# Mutating a minibinder against an Agaricomycetes SCP2 domain-containing protein

The target was an SCP2 domain-containing protein from Agaricomycetes.

Target sequence: MSDIKVEGFKSSETLAALATVFEAYSEDQKKAQIKKTNGIFELRVKNAEGKEAIWTIDMKTTGSVYKGGAKSKPNVTILLSDDTFQQLADGKLDGQKAFMTGKLKTKGNMMFATKLDGVLKATKTKAKL

Starting binder sequence: SRRDDRRMRRLFDRSAREVARSGNARAVLLRVLRRFARWIRRKRVRNADRIERLVRRAIERYDDLEEVHEFIRRFFELAVA

This is the structural model for those sequences.
């Protein structure tokens, strides 16, 4: 049972779905995704009420998603609103464009901003039971 | 201007080949950045200073310099569109 979901954050439902997809991966699928992405994303999300919550997508060591800050140094920390996160996840917004327009801020290795869109698309592929 | 856009696009085309074969790809990318930084300011792109700092750090810190070149080119393509 995942406790990724947080009241008031639409992004937490998307992140929970992503976690489920990654838990369903075979070892080969997980290794392939880790090799492709090779990074740890720390996500600091603010909702419409101004509350902040933190999740980590680890596509470097474990191939997992968890609530809270990164357990080891993240490659990038990404700061964005709940709505901006959902636009990225829905494919309605490009990560580099979000950075250009100030909807997304980064600390650390900014090259990973271009990879977040691709990682989030896993929720749209065959995550069906 | 459209003339400036075409010149910048040609620079990206030439520098892509240079980065792929050069033993000094970081120097190539720094030259591209100097031209690109001027171009984004002339285009009045939002957050130009932030974009330049982000790109400079990528050039200095990231190992896959072909990927960094693509990263810079993406900013150009988004700004032209």
């Amino acid at each position: 049972m995942s406790d990724i979901k947080v009241e008031g954050f639409k992004s937490s439902e998307t992140l929970a779905a992503l976690a489920t997809v990654f838990e369903a991966y075979s070892e080969d699928q997980k290794k392939a995704q880790i090799k492709k992405t090779n990074g740890i994303f720390e996500l600091r999300v603010k909702n419409a009420e101004g509350k902040e919550a933190i999740w980590t997508i680890d596509m470097k060591t474990t191939g997992s998603v968890y609530k809270g800050g990164a357990k080891s140094k993240p490659n990038v920390t990404i700061l964005l609103s709940d709505d901006t996160f959902q636009q990225l996840a829905d494919g309605k917004l490009d990560g580099q464009k979000a950075f250009m327009t100030g909807k997304l801020k980064t600390k650390g290795n900014m090259m990973f901003a271009t990879k977040l869109d691709g990682v989030l698309k896993a929720t749209k592929t065959k995550a069906k039971l | 201007s459209r003339r400036d856009d075409r010149r910048m696009r040609r620079l990206f085309d030439r520098s892509a080949r240079e980065v792929a074969r050069s033993g000094n790809a970081r120097a190539v990318l720094l030259r591209v950045l100097r031209r690109f930084a001027r171009w984004i300011r002339r285009k009045r792109v939002r957050n130009a200073d932030r974009i330049e700092r982000l790109v400079r750090r990528a050039i200095e810190r990231y190992d896959d310099l072909e990927e960094v070149h693509e990263f810079i080119r993406r900013f150009f393509e988004l700004a032209v569109a």

Every structure and binding outcome described here was predicted by computation, and none was measured in an experiment.

1. The first candidate changed R to K at position 46, in a binder loop, and was predicted to bind about as well as the starting design. R46 had only grazed target M100 and T101, whereas the lysine lay against T101 and hydrogen-bonded to its backbone. The extra bond brought no net benefit, and the starting design remained the running best.

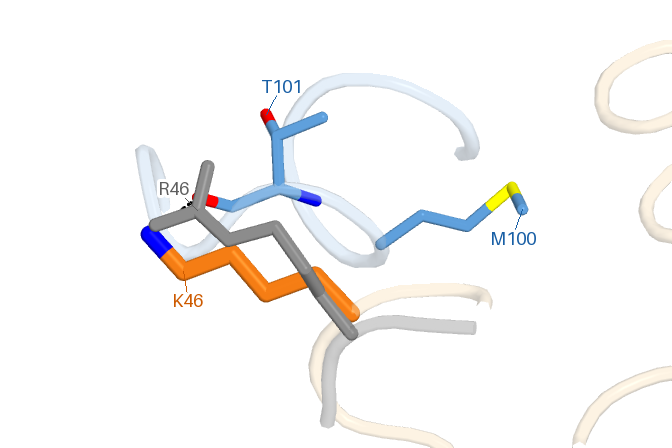
R to K at position 46 beside target M100 and T101, with the old side chain gray, the new one orange and target residues blue. Throughout, dashed lines are the polar contacts of just the one model drawn; some don't hold up in repeat predictions, and the text doesn't count them.

2. With A to Q at position 79, in binder helix 4, the modelled interface deteriorated sharply. A79 had made only glancing contact with target M100, and the mutant could not be placed reliably on the target. A longer, polar side chain may not have fitted so close to that methionine.

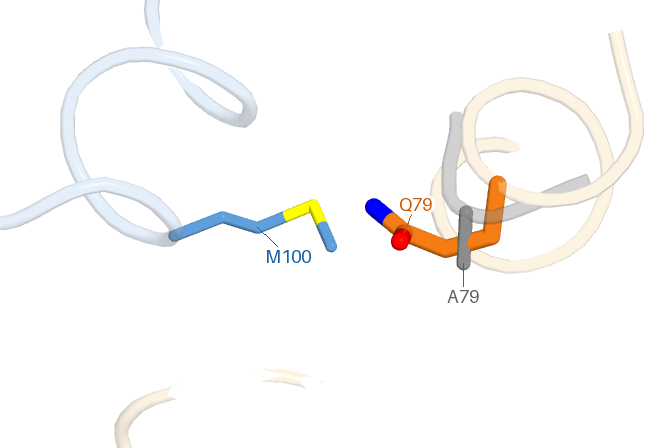
A to Q at position 79 near target M100, with the variant laid onto the earlier design's pose.

3. Combining R to P at position 34, in helix 2, with Y to S at loop position 62 left predicted binding essentially unchanged. Neither residue at 34 made steady contact with the target. Y62 had rested against target N109 and M111; the serine gave up those contacts, and binder N47 lost its hydrogen bond to the backbone of target M100. The aromatic ring therefore seemed dispensable, but the pair was not kept.

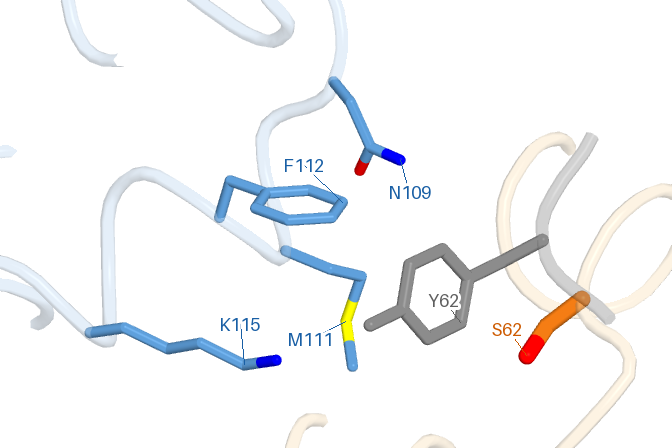
Y to S at position 62, with target N109, M111, F112 and K115.

4. The pairing of W to F at position 39, in helix 2, and R to F at loop position 46 was computed to be strongly unfavorable. W39 had had no lasting target contact, R46 had only brushed target M100 and T101, and the candidate had no dependable binding mode. The contacts did not explain so large a loss, and neither mutation could be singled out.

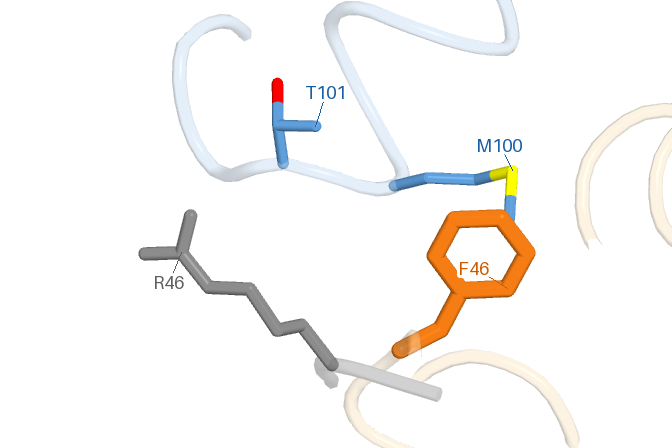
R to F at position 46, superimposed on the earlier design's pose beside target M100 and T101.

5. This candidate carried two mutations in helix 3, R to L at position 50 and L to F at position 54, and was predicted to bind far worse. Both original residues had leaned on target F99, with L54 also reaching target M110. No trustworthy complex emerged afterwards. A hydrophobic patch still has a shape to match, and the larger ring at 54 may have crowded it, although losing R50 could also have mattered.

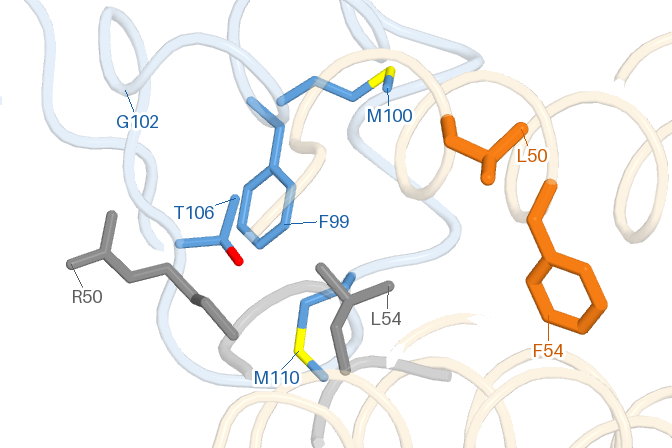
L to F at position 54 and R to L at position 50, laid onto the earlier design's pose near target F99, M100 and M110.

6. The modelled interface deteriorated severely when R to F at position 57, in helix 3, accompanied F to E at position 71, in helix 4. R57 had touched target M110. F71 had packed against target Q96, M111 and T114 and made a backbone hydrogen bond to Q96. The candidate's placement was uncertain. A carboxylate in that partly nonpolar site would be costly to desolvate, making it the likelier cause, though the two mutations were not separated.

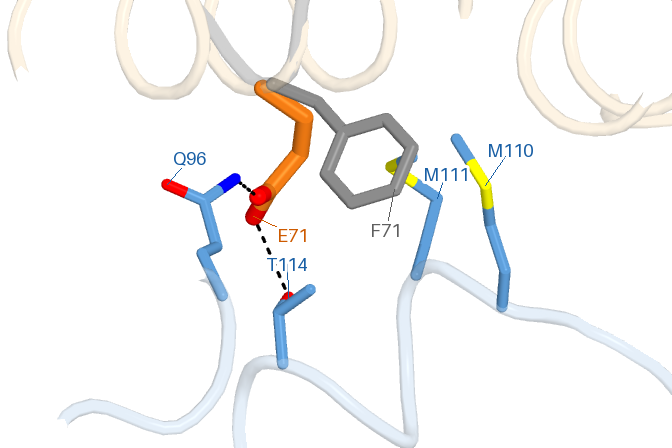
F to E at position 71, with target Q96, M110, M111 and T114.

7. Next came I to L at position 51, in helix 3, with Y to D at loop position 62, a combination computed to be very unfavorable. I51 had sat against target M100, and Y62 against target N109 and M111; the new contacts could not be assigned with confidence. Since serine at 62 had been tolerated in candidate 3, loss of the ring alone was an unlikely explanation. The new charge, the altered branching at 51, or both may have been responsible.

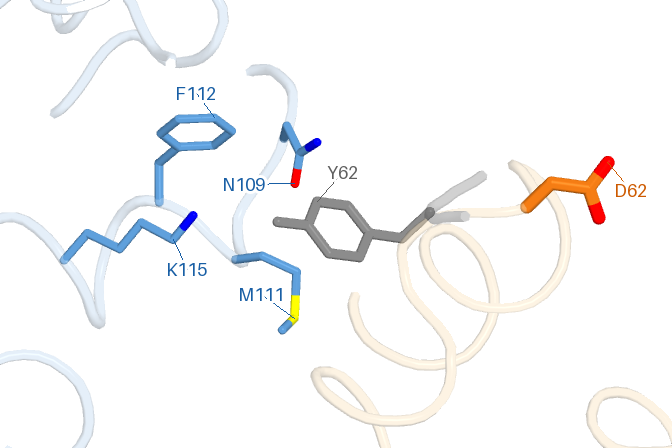
Y to D at position 62, overlaid on the earlier design's pose with target N109, M111, F112 and K115.

8. A single mutation in helix 3, L to I at position 54, gave a candidate predicted to bind worse. The leucine had contacted target F99 and M110, while the isoleucine variant found no well-defined position on the target. The two side chains are alike in size and hydrophobicity, which pointed to shape: isoleucine branches next to the backbone, where there may have been little room.

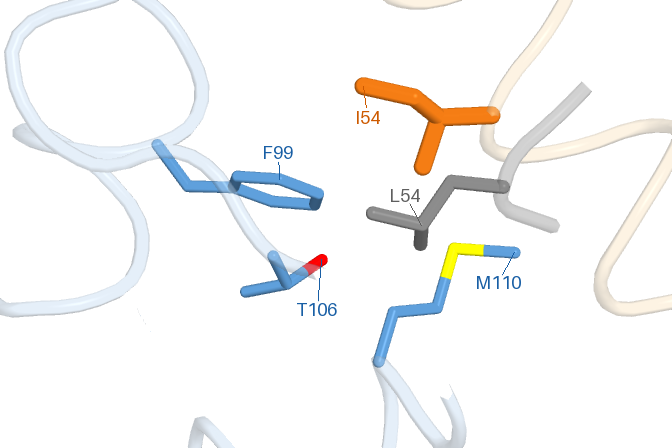
L to I at position 54, with target F99, T106 and M110.

9. Mutating R to V at position 50, in helix 3, and F to S at position 75, in helix 4, was computed to be roughly neutral. V50 lost the arginine's contact with target F99. F75 had covered target Q96, F99 and M100, whereas the serine hydrogen-bonded to Q96 and still touched M100. Elsewhere, binder V55 reached target M110, binder F71 reached F99, and binder R74 gained a hydrogen bond to Q96. These adjustments may have offset the losses, but the running best stayed as it was.

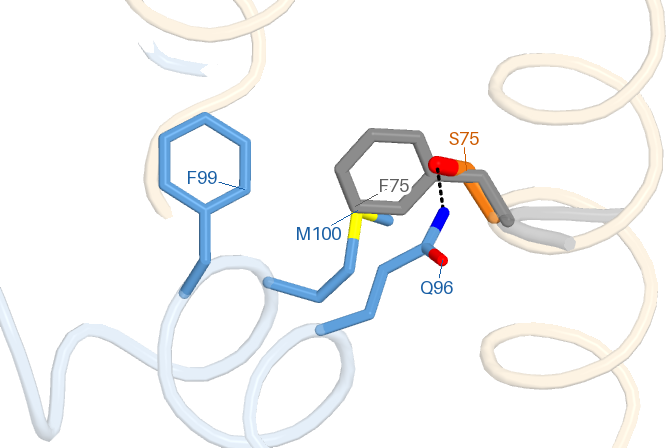
F to S at position 75, with target Q96, F99 and M100.

10. The modelled interface held steady after R to E at position 61, in helix 3. Neither side chain engaged the target consistently, which probably explained why a full charge reversal mattered so little. The mutation was not carried forward.

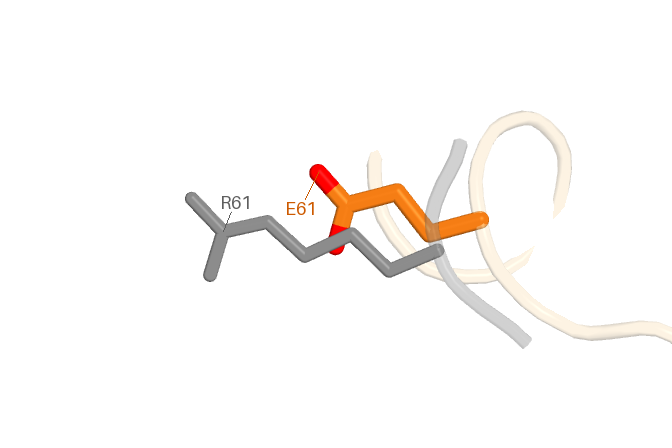
R to E at position 61, with no target residue near enough to be drawn.

11. With L to A at position 54, in helix 3, the modelled interface improved greatly. The alanine still touched target F99 and M110, and binder R50 gained a hydrogen bond to the backbone of target L104. A methyl group may have let the helix settle more comfortably against the target, and alanine also favors helical structure. That reading fitted the poorer results with isoleucine and, in a double mutant, phenylalanine. This candidate became the running best.

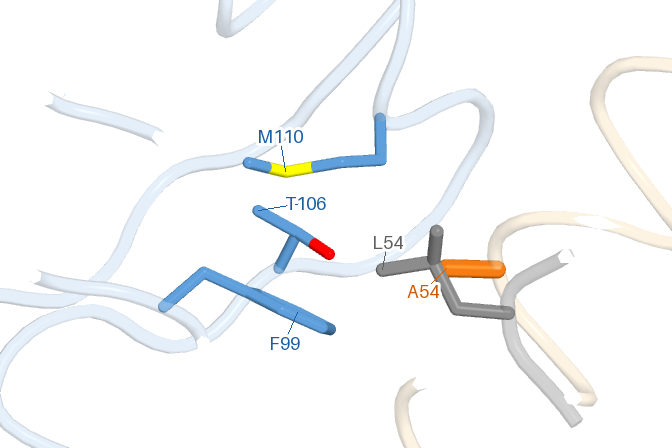
L to A at position 54, with target F99, T106 and M110.

12. On the A54 background, F to Y at position 75, in helix 4, was computed to be highly unfavorable. The tyrosine met target Q96, F99 and M100 just as the phenylalanine had. Binder V45 even gained contact with M100, and binder R46 a hydrogen bond to the backbone of target T101, so the contacts did not account for the loss. Serine had been tolerated here in candidate 9, arguing against polarity alone; perhaps a hydroxyl at the tip of a rigid ring was poorly accommodated.

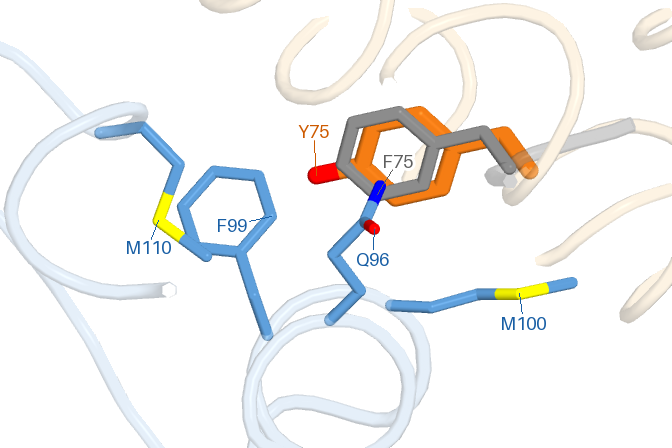
F to Y at position 75, with target Q96, F99, M100 and M110.

13. Two mutations in helix 4, F to M at position 71 and R to P at position 74, produced a candidate predicted to bind much worse. In the running best, F71 had nestled among target Q96, M110, M111 and T114, while R74 had lain along Q96 and formed a salt bridge with target D94. The mutant yielded no convincing complex. Proline removed the charge and probably disturbed the helix, but its effect could not be separated from losing the ring at 71.

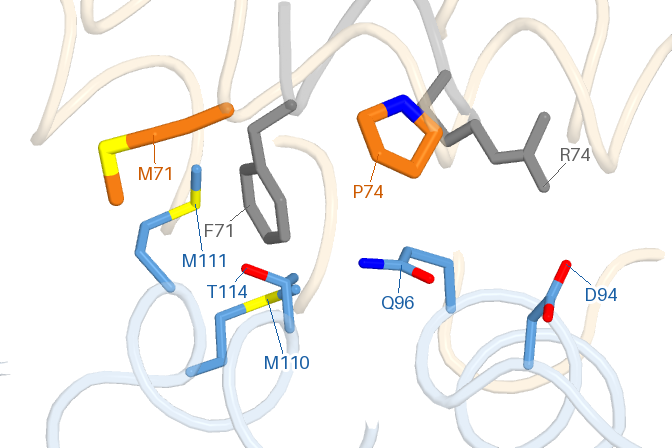
F to M at position 71 and R to P at position 74, with target D94, Q96, M110, M111 and T114.

14. Also in helix 4, E to R at position 67 together with L to K at position 78 made the modelled interface deteriorate steeply. E67 had contacted target M111, and L78 target Q96, K97 and M100; afterwards the binder's position was unresolved. Both mutations added positive charge near target lysines, since E67 had paired with K115 in the starting design. Repulsion and the loss of leucine's hydrophobic packing were both plausible causes.

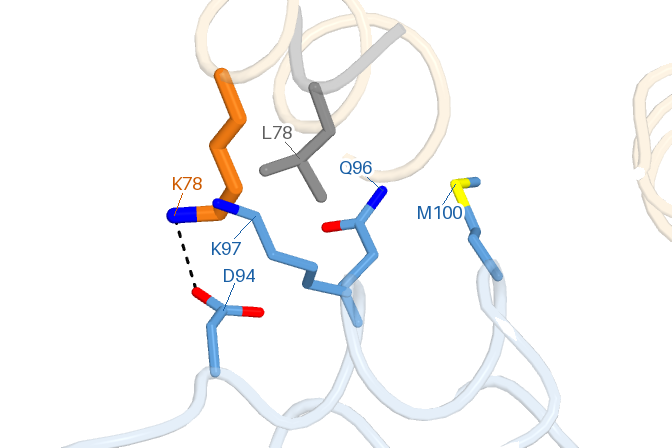
L to K at position 78, with target D94, Q96, K97 and M100.

15. This candidate combined A to L at position 54 with A to W at position 58, both in helix 3, and was predicted to bind far worse. A54 had faced target F99 and M110, and A58 target M111. With the larger residues, no reliable docking was found. Restoring leucine presumably surrendered the earlier gain, and tryptophan one turn along may have added crowding, though its own share was unknown.

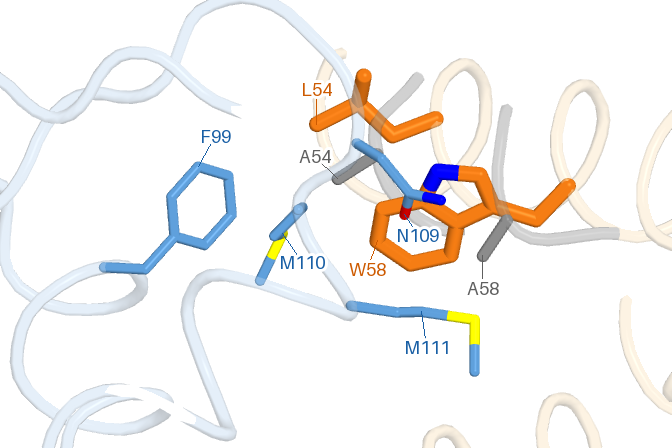
A to L at position 54 and A to W at position 58, with target F99, N109, M110 and M111.

16. Two loop mutations, R to Q at position 46 and Y to S at position 62, were together computed to be favorable. Q46, like the arginine, only skimmed target M100. In the running best, Y62 had packed against target M111 and F112 and hydrogen-bonded to target K115. The serine instead hydrogen-bonded to target N109, and binder A58 lost contact with M111. That new bond, absent in candidate 3, may have depended on A54, but neither mutation was tested alone. Both were carried forward.

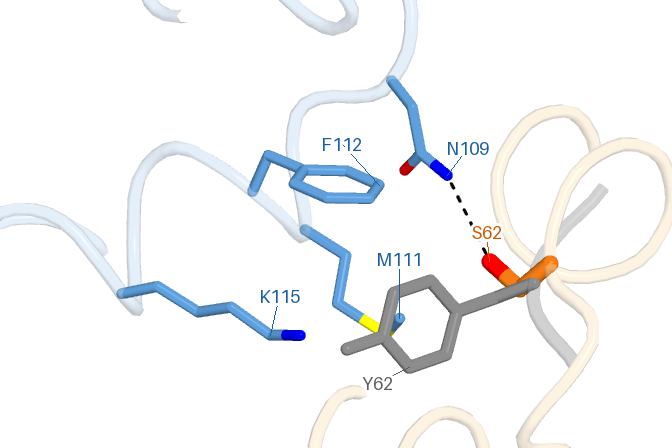
Y to S at position 62, with target N109, M111, F112 and K115.

The best design overall was candidate 16, which was predicted to bind far better than the start and had a confidently modelled interface. It carried R to Q at position 46, L to A at position 54 and Y to S at position 62.

Final binder sequence: SRRDDRRMRRLFDRSAREVARSGNARAVLLRVLRRFARWIRRKRVQNADRIERAVRRAIERSDDLEEVHEFIRRFFELAVA

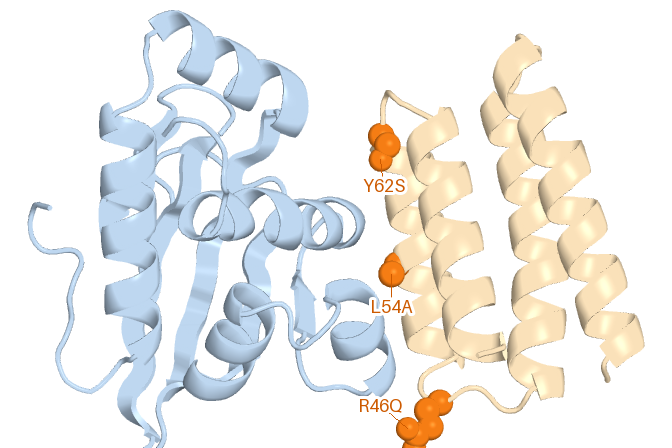
The whole final complex, with the target pale blue, the binder pale orange and the side chains that differ from the start as orange spheres.

The predictions favored a binder that covered the target's hydrophobic F99, M100, M110 and M111, along with nearby Q96. Binder F71, F75 and L78 supplied much of that packing, supported by I51 against target M100 and V68 against target M111. Nonpolar side chains suited these positions, although serine at 75 was tolerated in one pairing. The clearest preference was for a small residue at binder position 54, facing target F99, where alanine alone gave a large predicted gain.

Around that core, the favored design made polar contacts: binder R74 and E67 formed salt bridges with target D94 and K115, respectively, binder N47 hydrogen-bonded to the backbone of target M100, and binder S62 to target N109. Binder R50 and R57 rested against target F99 and G108.

Single mutations argued against leucine or isoleucine at binder position 54, tyrosine at 75 and glutamine at 79. Less certainly, because the mutations came in pairs, the predictions also disfavored large aromatics at 46, 54 or 58, acidic residues at 62 or 71, proline at 74, and positive charge at 67 or 78.